The nanobody in this study covered a mostly helical surface of the cellobiose-specific IIA component of a phosphotransferase system from an unclassified Spiroplasma. The patch combined aromatic and aliphatic side chains with acidic and other polar ones.

Target sequence, possibly one domain of the protein: MDWEAISFGIITSTASAKSNAFKAIEAAKSKDFNLSNSLIETAKSELSSARKFHMDVVAKEANKEKVEYSVLYIHAEDSLTSAEVIIQLSVQIIDIWKDKK

Starting nanobody: QVQLVETGGGLVQPGGSLRLSCAASGFPLSKAIAGWARQVPGKGLEWVSYISRKGYVAYQDSVKGRFTISRDNAKSTVYLQMNSLKPEDTAVYYCATLYVDEETGEVILSWGQGTQVTVSS

Residues are numbered sequentially along each chain, without an antibody scheme. In the starting design, the aromatic ring of target Phe8 was surrounded by nanobody Ile33, Tyr50, Ala96 and Leu98, from all three complementarity-determining regions (CDRs). CDR2 met target Asp2 and Glu4, CDR3 reached target Leu72 and His75, and framework residues lay against target Thr12, Ser16, Glu46 and Phe53.

All structures and all effects of mutation described here were computed, and none was measured. A script chose the mutations, always in the nanobody, and each variant was built from and compared with the running best, initially the starting design.

## Trial 1: positions 35 and 50

Mutating glycine 35 to glutamate and tyrosine 50 to glutamate gave a large predicted loss. Gly35, in CDR1, had just grazed target Phe8, while Tyr50, in CDR2, had rested against target Glu4, Ala5 and Phe8 and hydrogen-bonded to Asp2. The variant could not be placed reliably on the target. Negative charges were plausibly ill suited to a nonpolar ring with acidic neighbours.

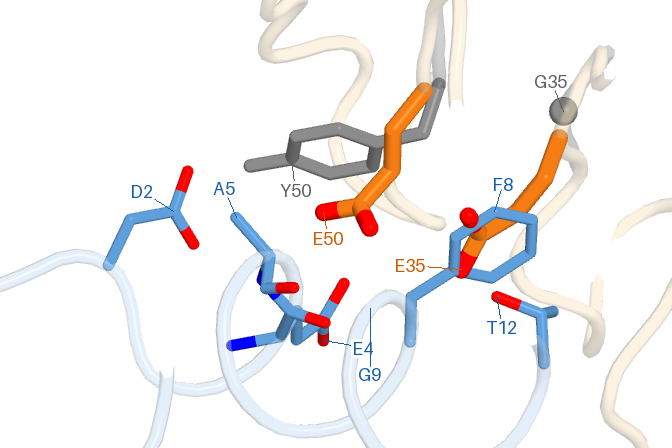
Tyrosine 50 to glutamate and glycine 35 to glutamate near target Asp2, Glu4, Ala5 and Phe8, with the variant overlaid on the earlier pose (old side chains gray, new ones orange, target residues blue). These views use one predicted model apiece and draw its polar contacts as dashes; the text follows the consensus of the predictions, so the two can differ.

## Trial 2: positions 33 and 109

With isoleucine 33 to valine and leucine 109 to isoleucine, computed binding went down sharply. Ile33 in CDR1 had contacted target Glu4 and Phe8, and Leu109 in CDR3 had contacted target Thr12. Both replacements kept the hydrophobic character, yet no dependable complex emerged, suggesting that length or branching mattered at one or both sites.

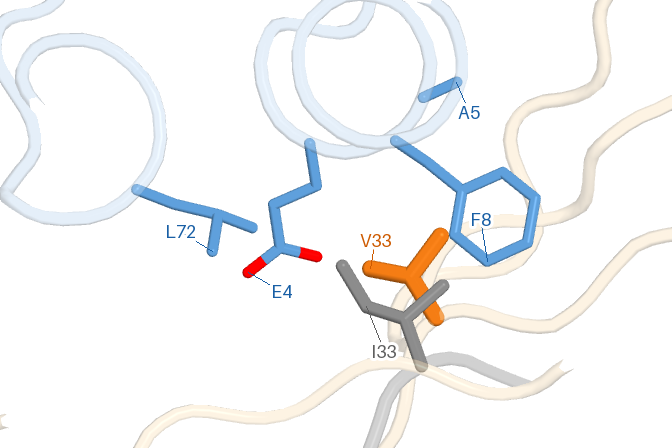
Isoleucine 33 to valine, with target Glu4, Ala5, Phe8 and Leu72.

## Trial 3: positions 32 and 33

The CDR1 mutations alanine 32 to isoleucine and isoleucine 33 to leucine produced a predicted gain. Neither residue at position 32 touched the target consistently. Leu33 kept the contact with target Glu4 but exchanged Phe8 for Leu72, and nanobody Val100 came to rest on target Val71. Better hydrophobic packing along this second helix may explain the result. Both mutations entered the running best, in which nanobody Tyr50 now hydrogen-bonded to target Glu4.

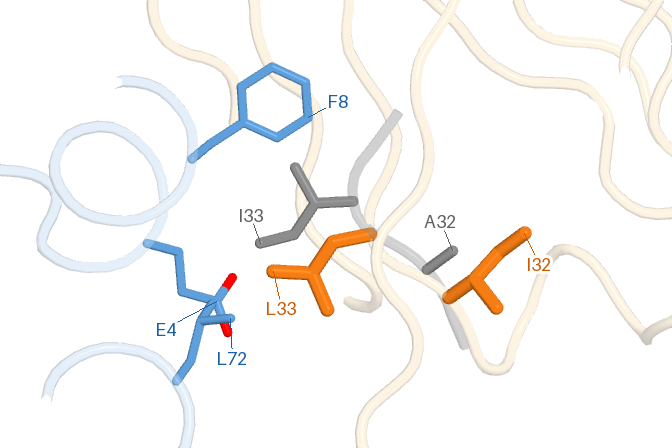
Isoleucine 33 to leucine and alanine 32 to isoleucine, with target Glu4, Phe8 and Leu72.

## Trial 4: positions 50 and 96

Tyrosine 50 to threonine together with alanine 96 to glutamine was predicted to be harmful. The shorter Thr50 still touched target Ala5 and Phe8 but gave up both the hydrogen bond and the packing with Glu4. In CDR3, Gln96 kept the contact with target Phe8 and reached Thr12, which nanobody Trp111 no longer contacted. A polar amide was probably a poor substitute for that tryptophan surface.

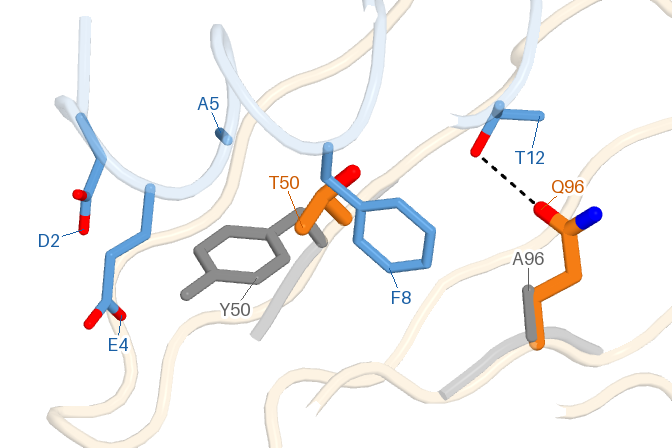
Tyrosine 50 to threonine and alanine 96 to glutamine, with target Asp2, Glu4, Ala5, Phe8 and Thr12.

## Trial 5: positions 33, 50 and 98

The predicted effect of leucine 33 to valine, tyrosine 50 to leucine and leucine 98 to histidine was strongly negative. Leu33 had reached target Leu72, Tyr50 had covered target Ala5 and Phe8, and Leu98 had lain against target Phe8 and Ile11. The new arrangement was uncertain, but smaller or more polar replacements could have weakened this whole hydrophobic cluster.

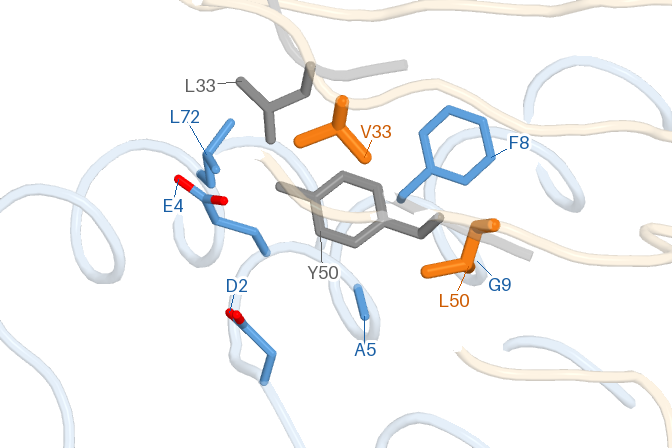
Tyrosine 50 to leucine and leucine 33 to valine, near target Glu4, Ala5, Phe8 and Leu72.

## Trial 6: positions 34, 58 and 96

A large predicted loss followed alanine 34 to leucine, alanine 58 to proline and alanine 96 to phenylalanine. Ala34 and Ala58 had only brushed target Phe8 and Ala5, respectively, whereas Ala96 had sat directly against Phe8. No trustworthy binding mode was found. The larger side chains may have lacked room, or proline may have strained the CDR2 backbone.

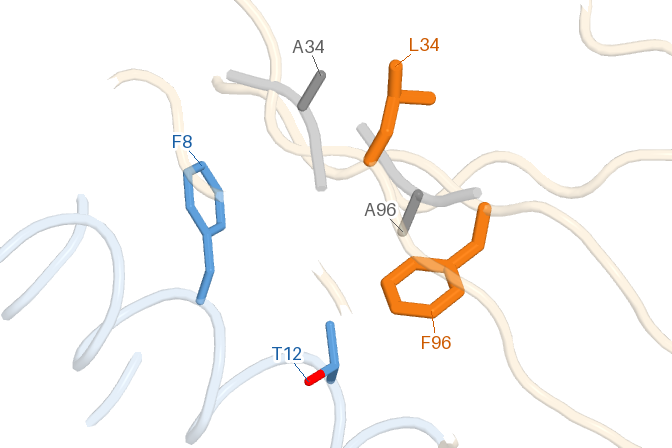
Alanine 96 to phenylalanine and alanine 34 to leucine, with target Phe8 and Thr12.

## Trial 7: positions 53 and 56

Computed binding went up with arginine 53 to aspartate and tyrosine 56 to histidine, both in CDR2. Arg53 had formed a salt bridge with target Glu4, whereas Asp53 made no lasting contact. His56 retained the tyrosine's packing against target Asp2 and added a hydrogen bond, as an imidazole can with a carboxylate. Nanobody Trp47 also settled onto target Ala5 and Phe8, while Leu33 left target Glu4. The new contacts apparently outweighed those given up, and both mutations were carried forward.

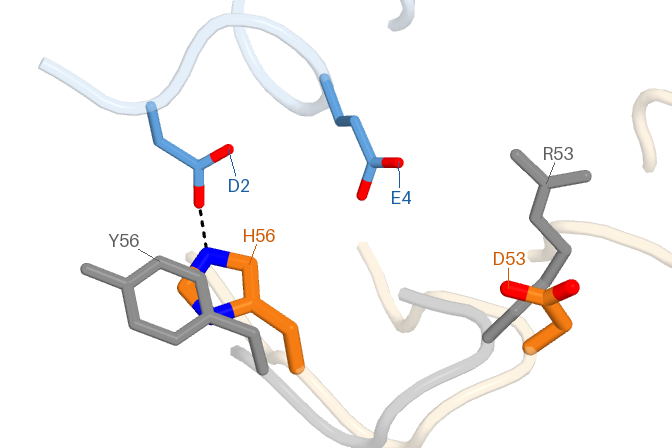
Tyrosine 56 to histidine and arginine 53 to aspartate, with target Asp2 and Glu4.

## Trial 8: positions 35 and 50

Combining glycine 35 to valine with tyrosine 50 to threonine was predicted to be very harmful. Gly35 had skimmed target Phe8, and Tyr50 had spanned target Glu4, Ala5 and Phe8. Thr50 had allowed a defined complex in trial 4 but this variant gave none, which cast suspicion on the branched Val35, although the backgrounds differed.

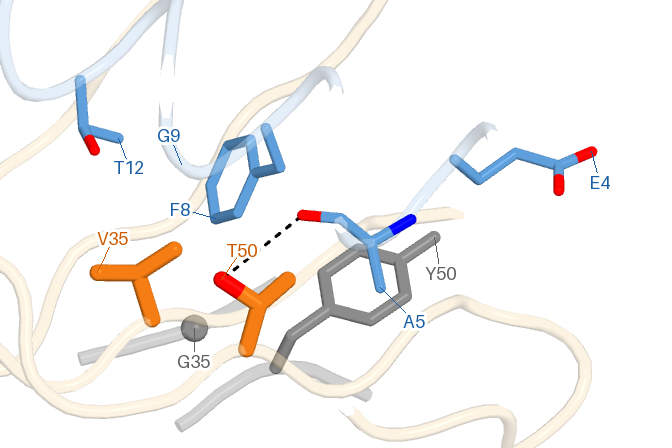
Tyrosine 50 to threonine and glycine 35 to valine, with target Glu4, Ala5, Phe8, Gly9 and Thr12.

## Trial 9: positions 58 and 107

Alanine 58 to phenylalanine and valine 107 to histidine sent computed binding far down. Ala58 had lightly touched target Asp2 and Ala5, and Val107 in CDR3 had leaned on target His75. The variant's position was unresolved, so crowding by either new ring remained only a possibility.

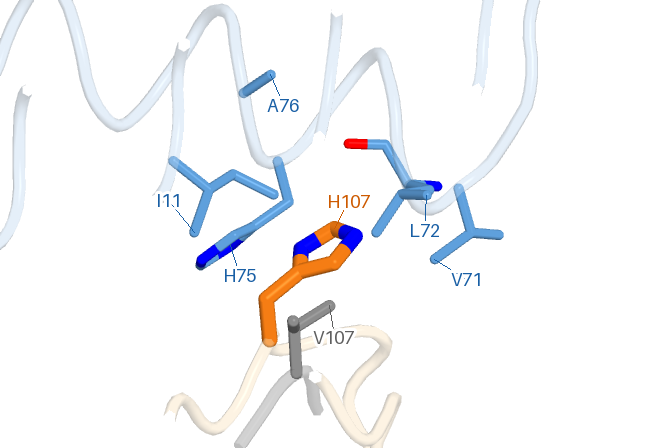
Valine 107 to histidine near target Ile11, Val71, Leu72 and His75, with the variant overlaid on the earlier pose.

## Trial 10: positions 52 and 96

For serine 52 to alanine with alanine 96 to tyrosine, the predicted loss was large. Ser52 in CDR2 had been in marginal contact with target Glu4, and alanine removed its hydroxyl. As in trial 6, an aromatic residue at position 96 came with an unreliable complex, consistent with little space beside target Phe8.

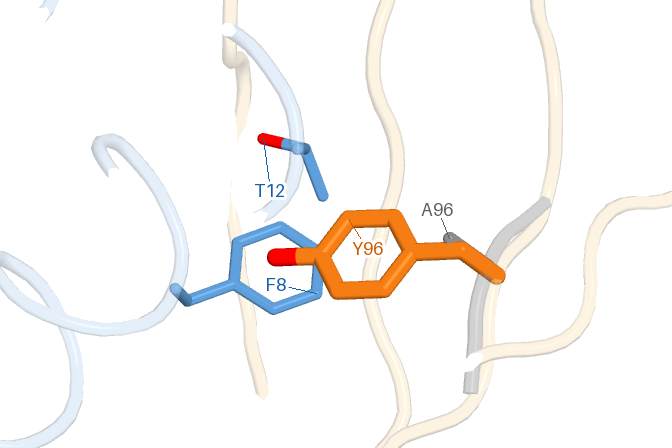
Alanine 96 to tyrosine near target Phe8 and Thr12, with the variant overlaid on the earlier pose.

## Trial 11: positions 35, 50 and 98

Glycine 35 to alanine, tyrosine 50 to phenylalanine and leucine 98 to asparagine had a strongly negative predicted effect. The mutations added a methyl group beside target Phe8, removed the hydroxyl that had bonded to target Glu4, and put an amide where Leu98 had covered target Phe8 and Ile11. Without a credible structure, their contributions could not be separated.

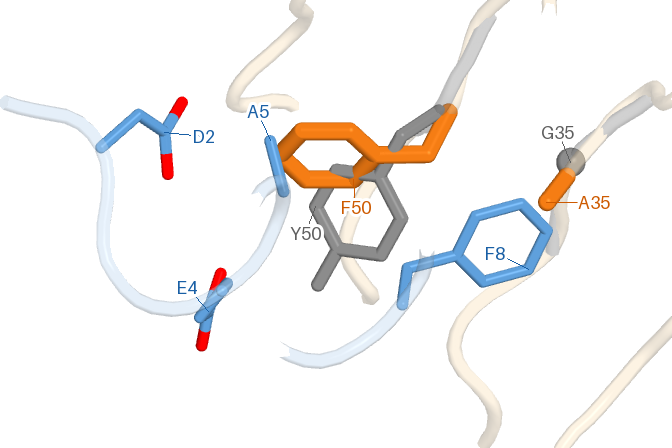
Tyrosine 50 to phenylalanine and glycine 35 to alanine near target Asp2, Glu4, Ala5 and Phe8, with the variant overlaid on the earlier pose.

## Trial 12: positions 35 and 109

Computed binding dropped steeply with glycine 35 to histidine and leucine 109 to phenylalanine. Gly35 had made only glancing contact with target Phe8, as had Leu109 with target Ile11, Thr12 and Ala15. The variant found no well-defined placement, so these light contacts may not have meant that there was room for a ring.

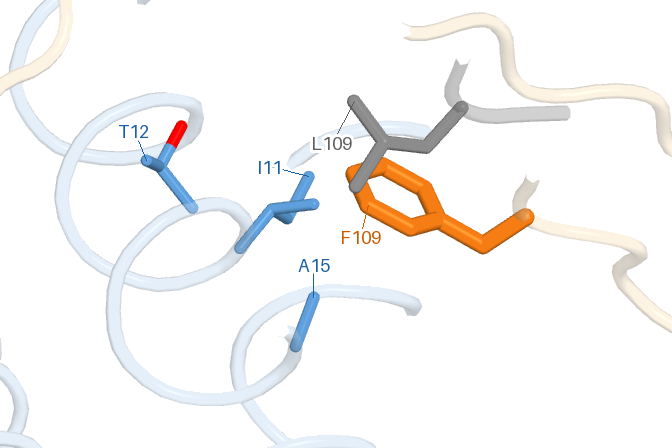
Leucine 109 to phenylalanine, with target Ile11, Thr12 and Ala15.

## Trial 13: positions 52, 98 and 107

Serine 52 to glycine, leucine 98 to tryptophan and valine 107 to phenylalanine were together predicted to be very harmful. Glycine removed the side chain near target Glu4. Leu98 had fitted against target Phe8 and Ile11, and Val107 against target His75. Bulky aromatics might have held CDR3 away from these helices, though the modelled complex was too uncertain to show it.

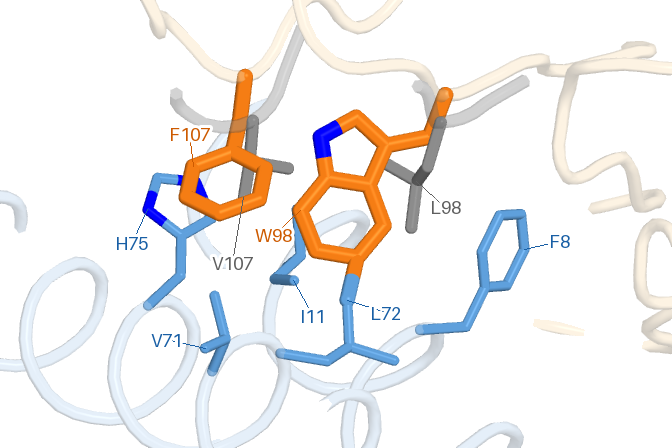
Leucine 98 to tryptophan and valine 107 to phenylalanine, with target Phe8, Ile11, Val71, Leu72 and His75.

## Trial 14: positions 35 and 109

Pairing glycine 35 to leucine with leucine 109 to phenylalanine gave a large predicted loss and no reliable structure. Acidic, polar and hydrophobic replacements for Gly35 had now all accompanied such losses, suggesting a limit on size near target Phe8. However, Phe109, replacing the leucine beside target Thr12, was shared with trial 12 and could also have been responsible.

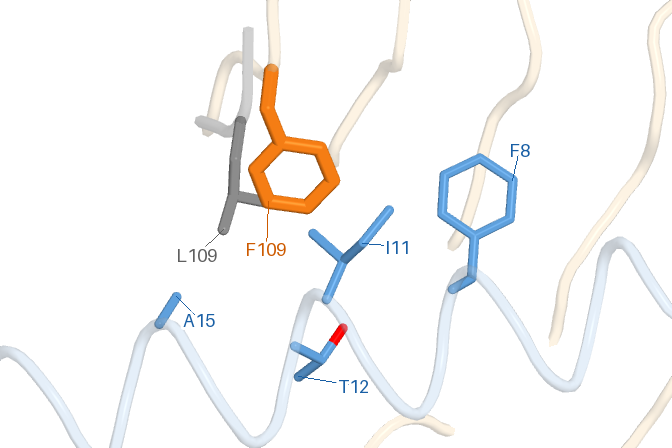
Leucine 109 to phenylalanine, with target Phe8, Ile11, Thr12 and Ala15.

## Trial 15: positions 57 and 58

The predicted effect was negative for valine 57 to threonine with alanine 58 to glycine. Both CDR2 positions still brushed target Asp2, but Gly58 lost the alanine's faint contact with target Ala5. Nanobody His56 also lost its hydrogen bond to target Asp2, so these neighbours may have helped to position the histidine.

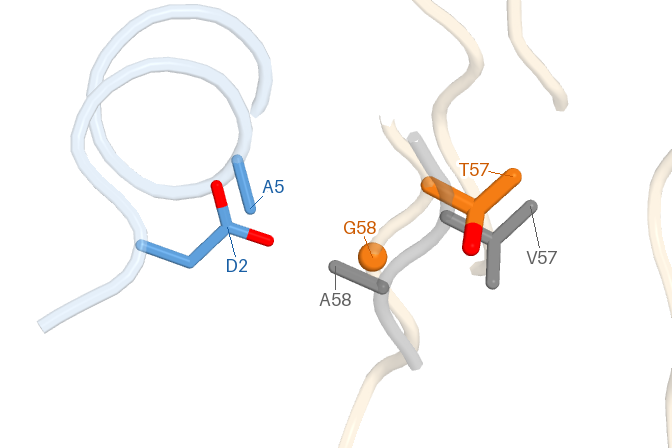
Alanine 58 to glycine and valine 57 to threonine, with target Asp2 and Ala5.

## Trial 16: positions 50, 105 and 107

Computed binding fell a long way after tyrosine 50 to arginine, glycine 105 to glutamine and valine 107 to glutamate. Tyr50 had lain across target Glu4, Ala5 and Phe8, Gly105 in CDR3 had grazed target Val71, and Val107 had contacted target His75. Charge pairing with Glu4 or His75 was conceivable, but no convincing complex formed, perhaps because nonpolar packing was sacrificed.

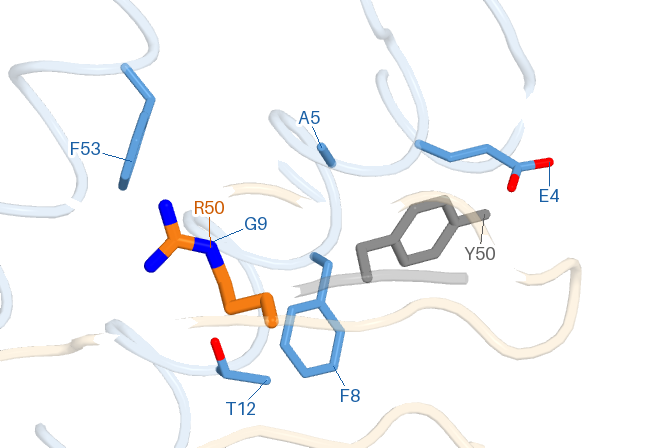
Tyrosine 50 to arginine, near target Glu4, Ala5, Phe8, Gly9 and Thr12.

## Trial 17: positions 31, 50 and 109

Lysine 31 to tyrosine, tyrosine 50 to phenylalanine and leucine 109 to glutamate were jointly predicted to be helpful. Position 31 in CDR1 had no consistent target contact before or after. Phe50 preserved the packing on target Glu4, Ala5 and Phe8, while nanobody Ser52 took over the hydrogen bond to Glu4. Glu109 replaced the leucine's loose contacts by lying against target Ile11 and hydrogen-bonding to His75, a suitable partner for a carboxylate.

Elsewhere, nanobody Ile32 reached target Leu72, and Leu33 gained target Phe8 as Leu98 left it. The framework lost the backbone hydrogen bond from Leu45 to target Glu46 and the contact of Trp47 with target Phe53. All three mutations were kept, and none could be credited alone. The result also suggested that Phe50 by itself had not caused the predicted loss in trial 11.

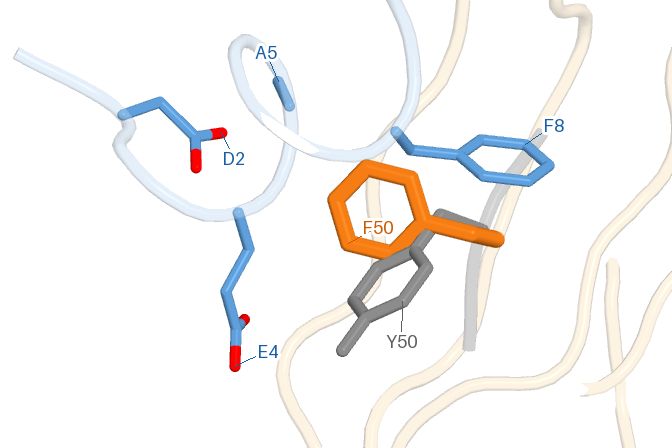
Tyrosine 50 to phenylalanine with target Asp2, Glu4, Ala5 and Phe8, the earlier nanobody overlaid on the variant's pose.

## The resulting design

The trial 17 variant was the best overall, with a confidently modelled interface and a large predicted gain over the start. It carried the new residues Tyr31, Ile32, Leu33, Phe50, Asp53, His56 and Glu109.

Final nanobody: QVQLVETGGGLVQPGGSLRLSCAASGFPLSYILAGWARQVPGKGLEWVSFISDKGHVAYQDSVKGRFTISRDNAKSTVYLQMNSLKPEDTAVYYCATLYVDEETGEVIESWGQGTQVTVSS

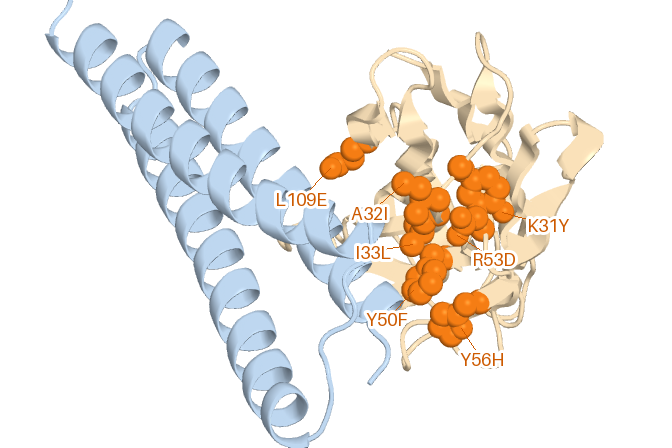
The final complex, with the target pale blue, the nanobody pale orange and the side chains that differ from the start as orange spheres.

## What the target wants from a binder

The predictions favored a close hydrophobic fit around target Phe8, supplied by nanobody Leu33, Trp47, an aromatic ring at position 50 and the small Ala96. Aliphatic side chains at nanobody positions 32 and 33 covered target Leu72, those at 98 and 107 met target His75, and framework Leu45 and Trp111 lay against target Thr12.

Around this core, they favored hydrogen bonds from nanobody His56 to target Asp2, Ser52 to target Glu4, and Glu109 to target His75. The Arg53 salt bridge was dispensable, although Asp53 ended up close to the like-charged target Glu4 and was not shown to help in itself.

The predictions disfavored variants with any side chain at nanobody position 35, a larger one at 96, a nonaromatic one at 50, valine at 33, isoleucine or phenylalanine at 109, or replacements for Ser52, Ala58, Leu98 and Val107. Because every trial combined mutations, these preferences were inferences from patterns, and whether any of the designs binds remains unknown.